# Mutating an antibody Fv against limonene-1,2-epoxide hydrolase

The target was a bacterial limonene-1,2-epoxide hydrolase: MSDSKQQVLDFIEAWNRLDYDAIYAAMADDIFYHNIPMEPCVGIDAVRAFFEGSGMGSDGAEWIVHHIVAEGDTVLTERTDKFRINGQWIAIRVMGTFEMREGKIAKWRDYFDLAEFQNQMAAAMGAAAS

The starting Fv, numbered sequentially along each chain, was: VH: QVQLVQSGAEVRKPGASTKVSCKASGYTFTGSSMHWVRQAPGQGLEWMGIIYINSGYTTYAQKLQGRVTMTRDTSTSTVYMELSSLRSEDTAVYYCARIPVFVTDSGDNKSYWGQGTLVTVSS VL: QSVLTQPSSVSGTPGQRVTISCSGSSSNIANGIVNWYQQLPGTAPKLLIYGNRIRASGVPDRFSGSKSGTSASLAISGLQSEDEADYYCAAEHPILPPAVFGGGTKLTVL

All structures and binding outcomes here were predicted by a model, and none was measured experimentally.

## Heavy R98K, light L96F

This mutant ranked worse than the starting design, which remained the template. Heavy R98 had formed a salt bridge with target E39, and light L96 had rested against target Q118, M121 and A122. The mutant could not be placed reliably, so its contacts offered no explanation.

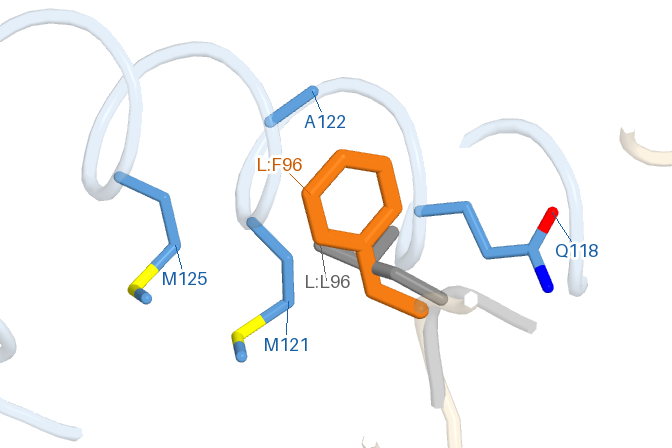
Light L96F beside target Q118, M121, A122 and M125, with the old side chain gray, the new one orange and target residues blue. Throughout, dashed lines are the polar contacts of just the one model drawn; a bond that most other predictions lack is treated as absent in the text.

## Heavy G31D, light P97S

The pair ranked better and was carried forward. Before and after, heavy position 31 only grazed target E39 and P40, as light position 97 did target Q118. Elsewhere, heavy S55 gained a hydrogen bond to the target P37 backbone while some packing was lost, so the benefit may have been indirect.

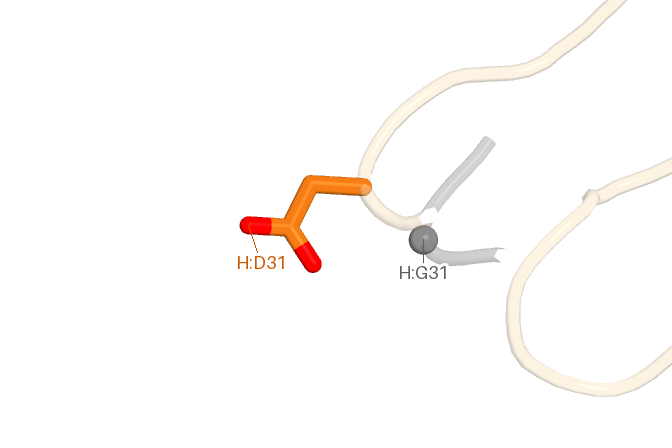
Heavy G31D, with no target residue near enough to draw.

## Light N31E, light G32V

These mutations were predicted to be tolerated, without gain, and the template stayed. Light E31 lost the asparagine's packing against target M125, and light position 32 still only brushed target G53. New contacts, including a hydrogen bond from heavy T59 to target Q118, may have compensated.

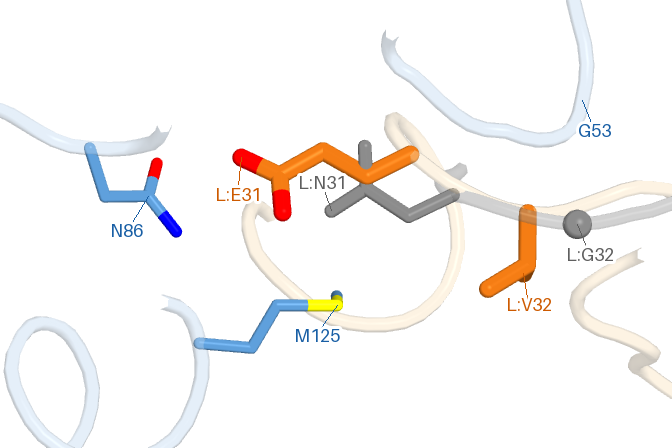
Light N31E and G32V beside target G53, N86 and M125.

## Light P94S, light I95F

Predicted to bind more tightly, this mutant became the template. Light S94 kept the proline's packing against target F50, G53 and S54 and added hydrogen bonds to the F50 and G53 backbone. Unlike proline, serine has both a hydroxyl and a backbone NH to donate.

Light F95 retained target F50 and F117, gave up M121 and reached N35, M38 and S54, suggesting that its ring filled this largely hydrophobic site better. Either mutation could have supplied the gain.

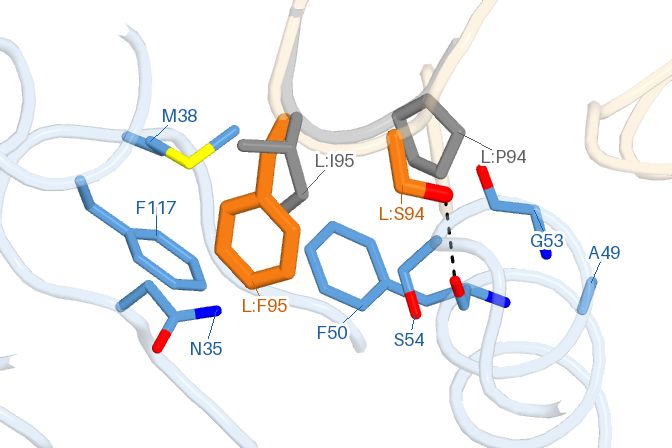
Light P94S and I95F among target N35, M38, A49, F50, G53, S54 and F117.

## Heavy F102Q, light I33D

The ranking hardly moved, and neither mutation was kept. Heavy F102 had packed against target C41, A46 and F50, whereas glutamine held only A46. Light D33 loosened the contact with target G53. That packing was apparently dispensable, or was offset by gains such as light L96 reaching target M125.

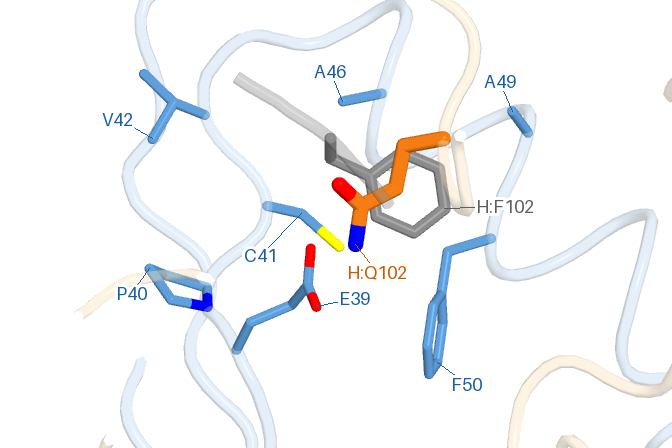
Heavy F102Q beside target E39, P40, C41, V42, A46, A49 and F50.

## Heavy F102V and V103Y, light G32Y and S94A

This combination underperformed the template in silico and was dropped. Light A94 kept the backbone-to-backbone bond with target G53 but lost the hydroxyl's hydrogen bonds, a plausible cost. Heavy V102 also lost target F50, and both new tyrosines stayed at the margin of the interface.

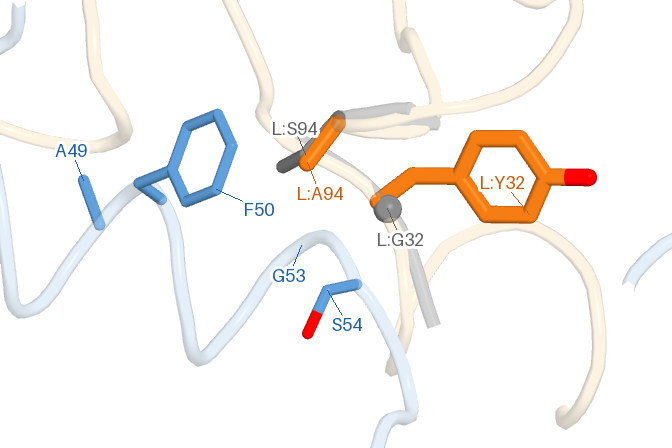
Light S94A and G32Y near target A49, F50, G53 and S54.

## Light I33L, light R53S

Together these were predicted to stabilize the complex, and both entered the template. Light L33 lay against target E52 as well as G53, perhaps because leucine branches farther from the backbone. Light R53 had only skimmed target E52, so serine, with no lasting contact, gave up little.

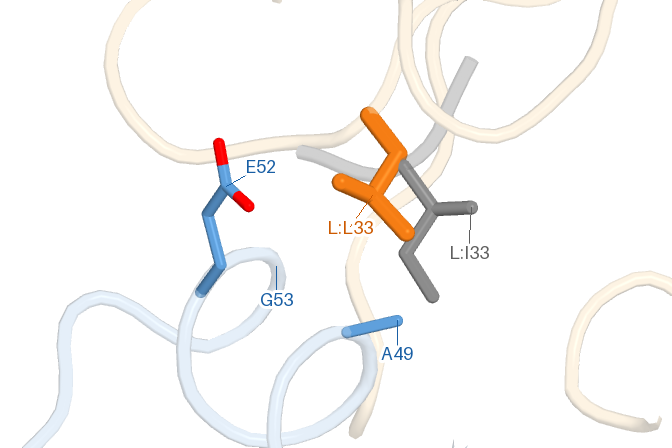
Light I33L beside target A49, E52 and G53.

## Heavy Y57N, light G32E

This mutant ranked about level with the template and was not adopted. Heavy Y57 had covered target L114, A115 and Q118, hydrogen bonding to A115 and Q118, while asparagine kept only the L114 contact. Light E32 made no stable contact. A restored salt bridge between heavy R98 and target E39 may have helped balance the losses.

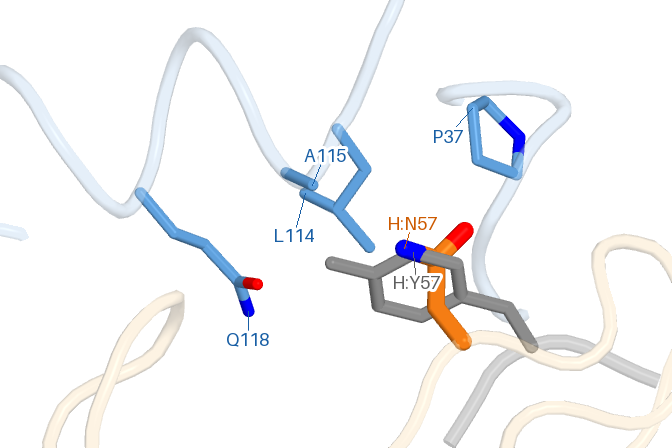
Heavy Y57N beside target P37, L114, A115 and Q118.

## Heavy S32D, S33D, N54F and Y57N

The set was predicted to be severely damaging and was discarded. Heavy S33's hydrogen bonds to target E39 vanished, and heavy D32, D33 and F54 all lacked lasting contacts. Heavy N57 lost the tyrosine's hold on the target helix, but that mutation had been tolerated earlier. Repulsion between the new aspartates and target E39 was a plausible cause.

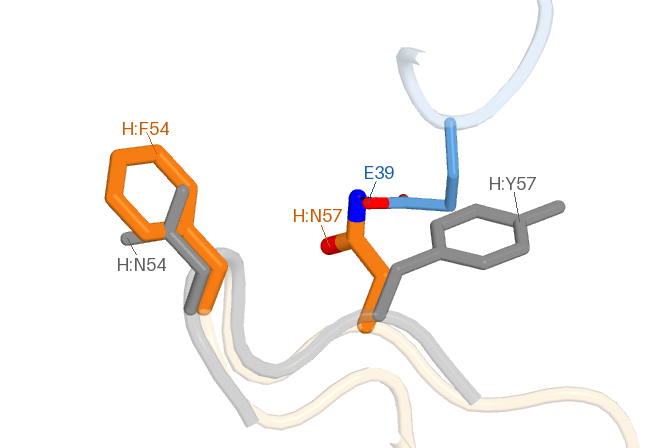
Heavy Y57N and N54F with target E39, the old binder overlaid on the new pose.

## Heavy S55G, heavy D105S

Predicted binding was essentially unchanged, so the template stood. Heavy G55 lost the serine's packing and hydrogen bond with target P37. Heavy S105 removed a negative charge close to target D45, and heavy R98 paired with target E39. These effects may have cancelled.

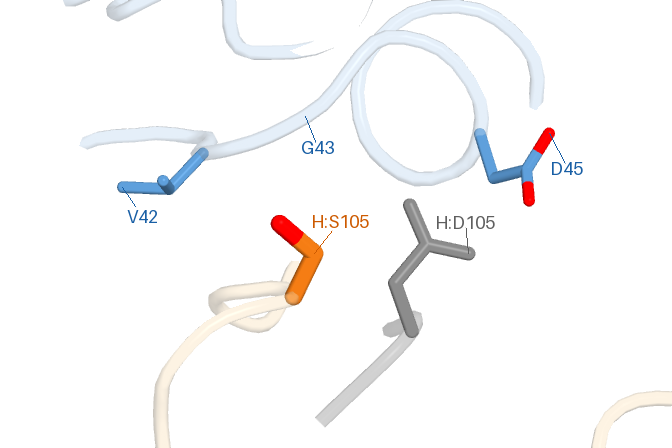
Heavy D105S near target V42, G43 and D45.

## Heavy S32A and F102P, light S94Y and S97N

This mutant ranked far worse and was set aside. Light Y94 still touched target F50, G53 and S54 but made none of the serine's hydrogen bonds, suggesting that packing alone was insufficient there. Heavy P102 also lost its hold on target C41 and F50. The other mutated positions had little contact before or after.

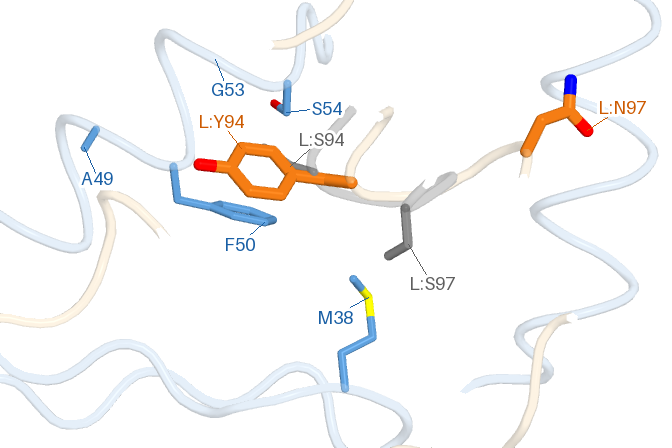
Light S94Y and S97N with target M38, A49, F50, G53 and S54.

## Heavy F102A and V103W, light E92I and P98I

These mutations outperformed the template in silico and were all carried forward. Their own contacts did not explain it: heavy A102 gave up packing against target C41 and F50, and the others touched the target lightly at most. The gain may have come from adjustments nearby, as light N31 reached target G55, and light L96 added packing with target M125 and a backbone hydrogen bond to target Q118.

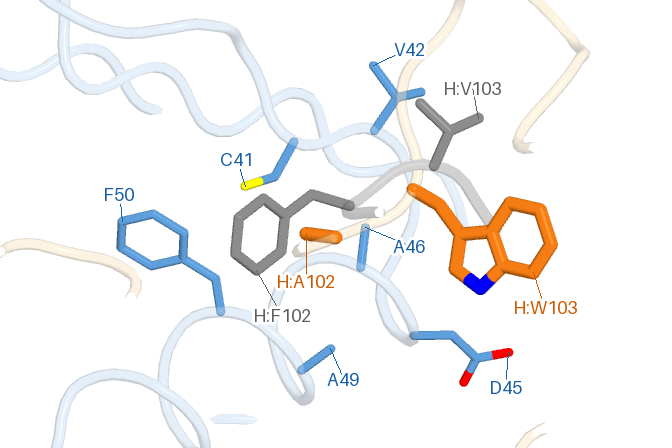
Heavy F102A and V103W near target C41, V42, D45, A46, A49 and F50.

## Heavy D31K, light S94I

Much weaker binding was predicted, and the template was retained. Heavy D31 had by now settled against target P40, and light S94 had been bonded to the target F50 and G53 backbone. No trustworthy pose emerged for the mutant, so a cost from losing the hydroxyl remained an inference.

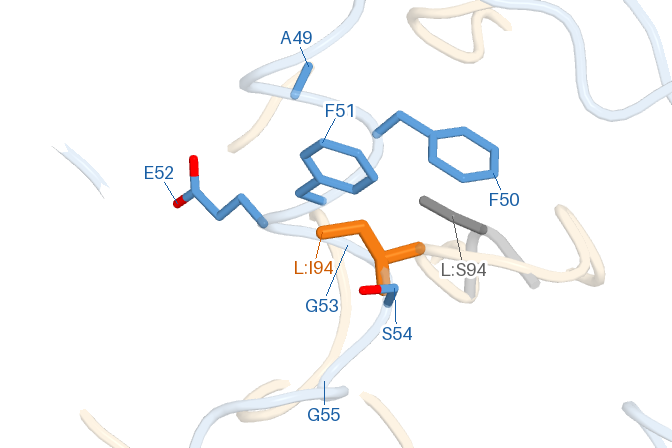
Light S94I overlaid on the earlier design's pose, beside target A49 through G55.

## Heavy T104F, light L96V

The pair was predicted to destabilize the complex strongly and was rejected. Light L96 had spanned target Q118, M121, A122 and M125. Valine kept the backbone hydrogen bond but packed only against target M121, probably for lack of reach. Heavy F104 also lost the threonine's faint contact with target E39 and P40.

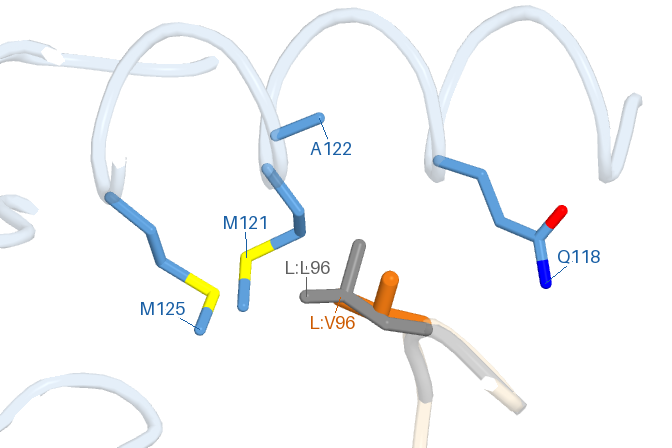
Light L96V beside target Q118, M121, A122 and M125.

## Light F95Y, light S97R

This mutant ranked worse, leaving the template in place. Light Y95 lost target N35 and M38, perhaps because its hydroxyl fitted the site poorly. Light R97 traded a hydrogen bond to target Q118 for packing against M38 and a salt bridge with E39. Meanwhile, heavy N54 and S55 lost hydrogen bonds to the backbone of the same target loop.

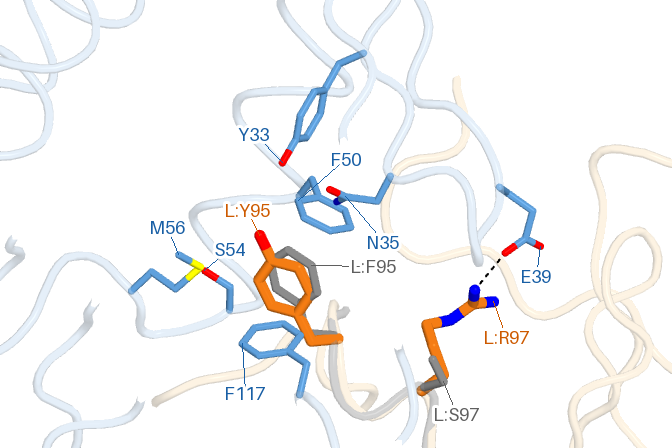
Light F95Y and S97R among target Y33, N35, E39, F50, S54, M56 and F117.

## Heavy D31H, heavy Y52A

In silico, this mutant underperformed by a wide margin and was not kept. Heavy Y52 had lain across target M38 and E39, whereas alanine scarcely reached target P37. Heavy H31 lost the aspartate's packing against target P40. Both changes plausibly loosened the hold on this loop.

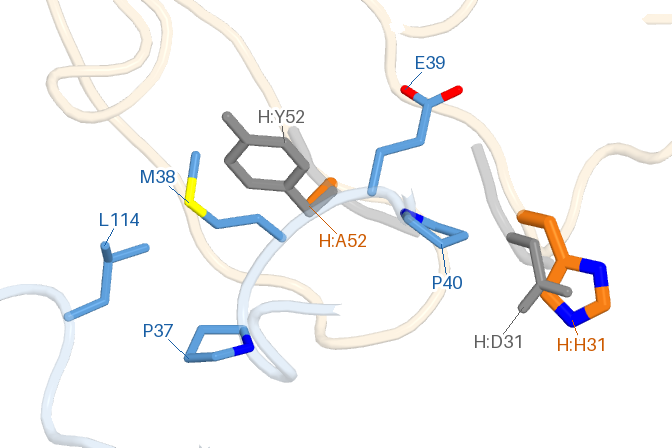
Heavy Y52A and D31H with target P37, M38, E39, P40 and L114.

## The final design and what the predictions favored

The best design combined heavy G31D, F102A and V103W with light I33L, R53S, E92I, P94S, I95F, P97S and P98I. It ranked far better than the start, and its interface was predicted with confidence.

Its sequence was: VH: QVQLVQSGAEVRKPGASTKVSCKASGYTFTDSSMHWVRQAPGQGLEWMGIIYINSGYTTYAQKLQGRVTMTRDTSTSTVYMELSSLRSEDTAVYYCARIPVAWTDSGDNKSYWGQGTLVTVSS VL: QSVLTQPSSVSGTPGQRVTISCSGSSSNIANGLVNWYQQLPGTAPKLLIYGNSIRASGVPDRFSGSKSGTSASLAISGLQSEDEADYYCAAIHSFLSIAVFGGGTKLTVL

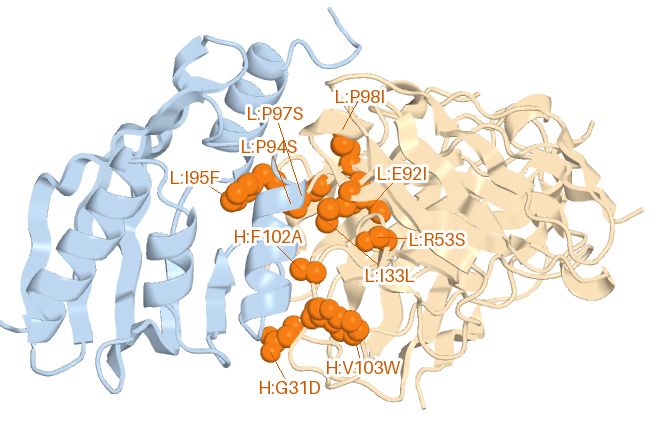
The final complex, with the target pale blue, the binder pale orange and side chains that differ from the start as orange spheres.

Because mutations always came in groups, each positional preference was an inference. In the light chain, the predictions favored a small hydrogen bond donor at 94, facing the target F50 and G53 backbone. They also favored phenylalanine at light 95, among target M38, F50 and F117, and leucine at light 96, along the helix bearing target M121. Leucine at light 33 suited the surface around target E52 and G53.

In the heavy chain, they favored a close fit to the target loop from P37 to P40: aspartate at 31, a neutral hydrogen bonding serine at 33, an aromatic ring at 52 and asparagine at 54 to bind the loop's backbone. Large rings at heavy 57 and 102 appeared replaceable despite their contacts.

The predictions argued against removing the hydroxyl at light 94, adding one at light 95, resizing light 96, truncating heavy 52, or placing acids at heavy 32 and 33 beside target E39.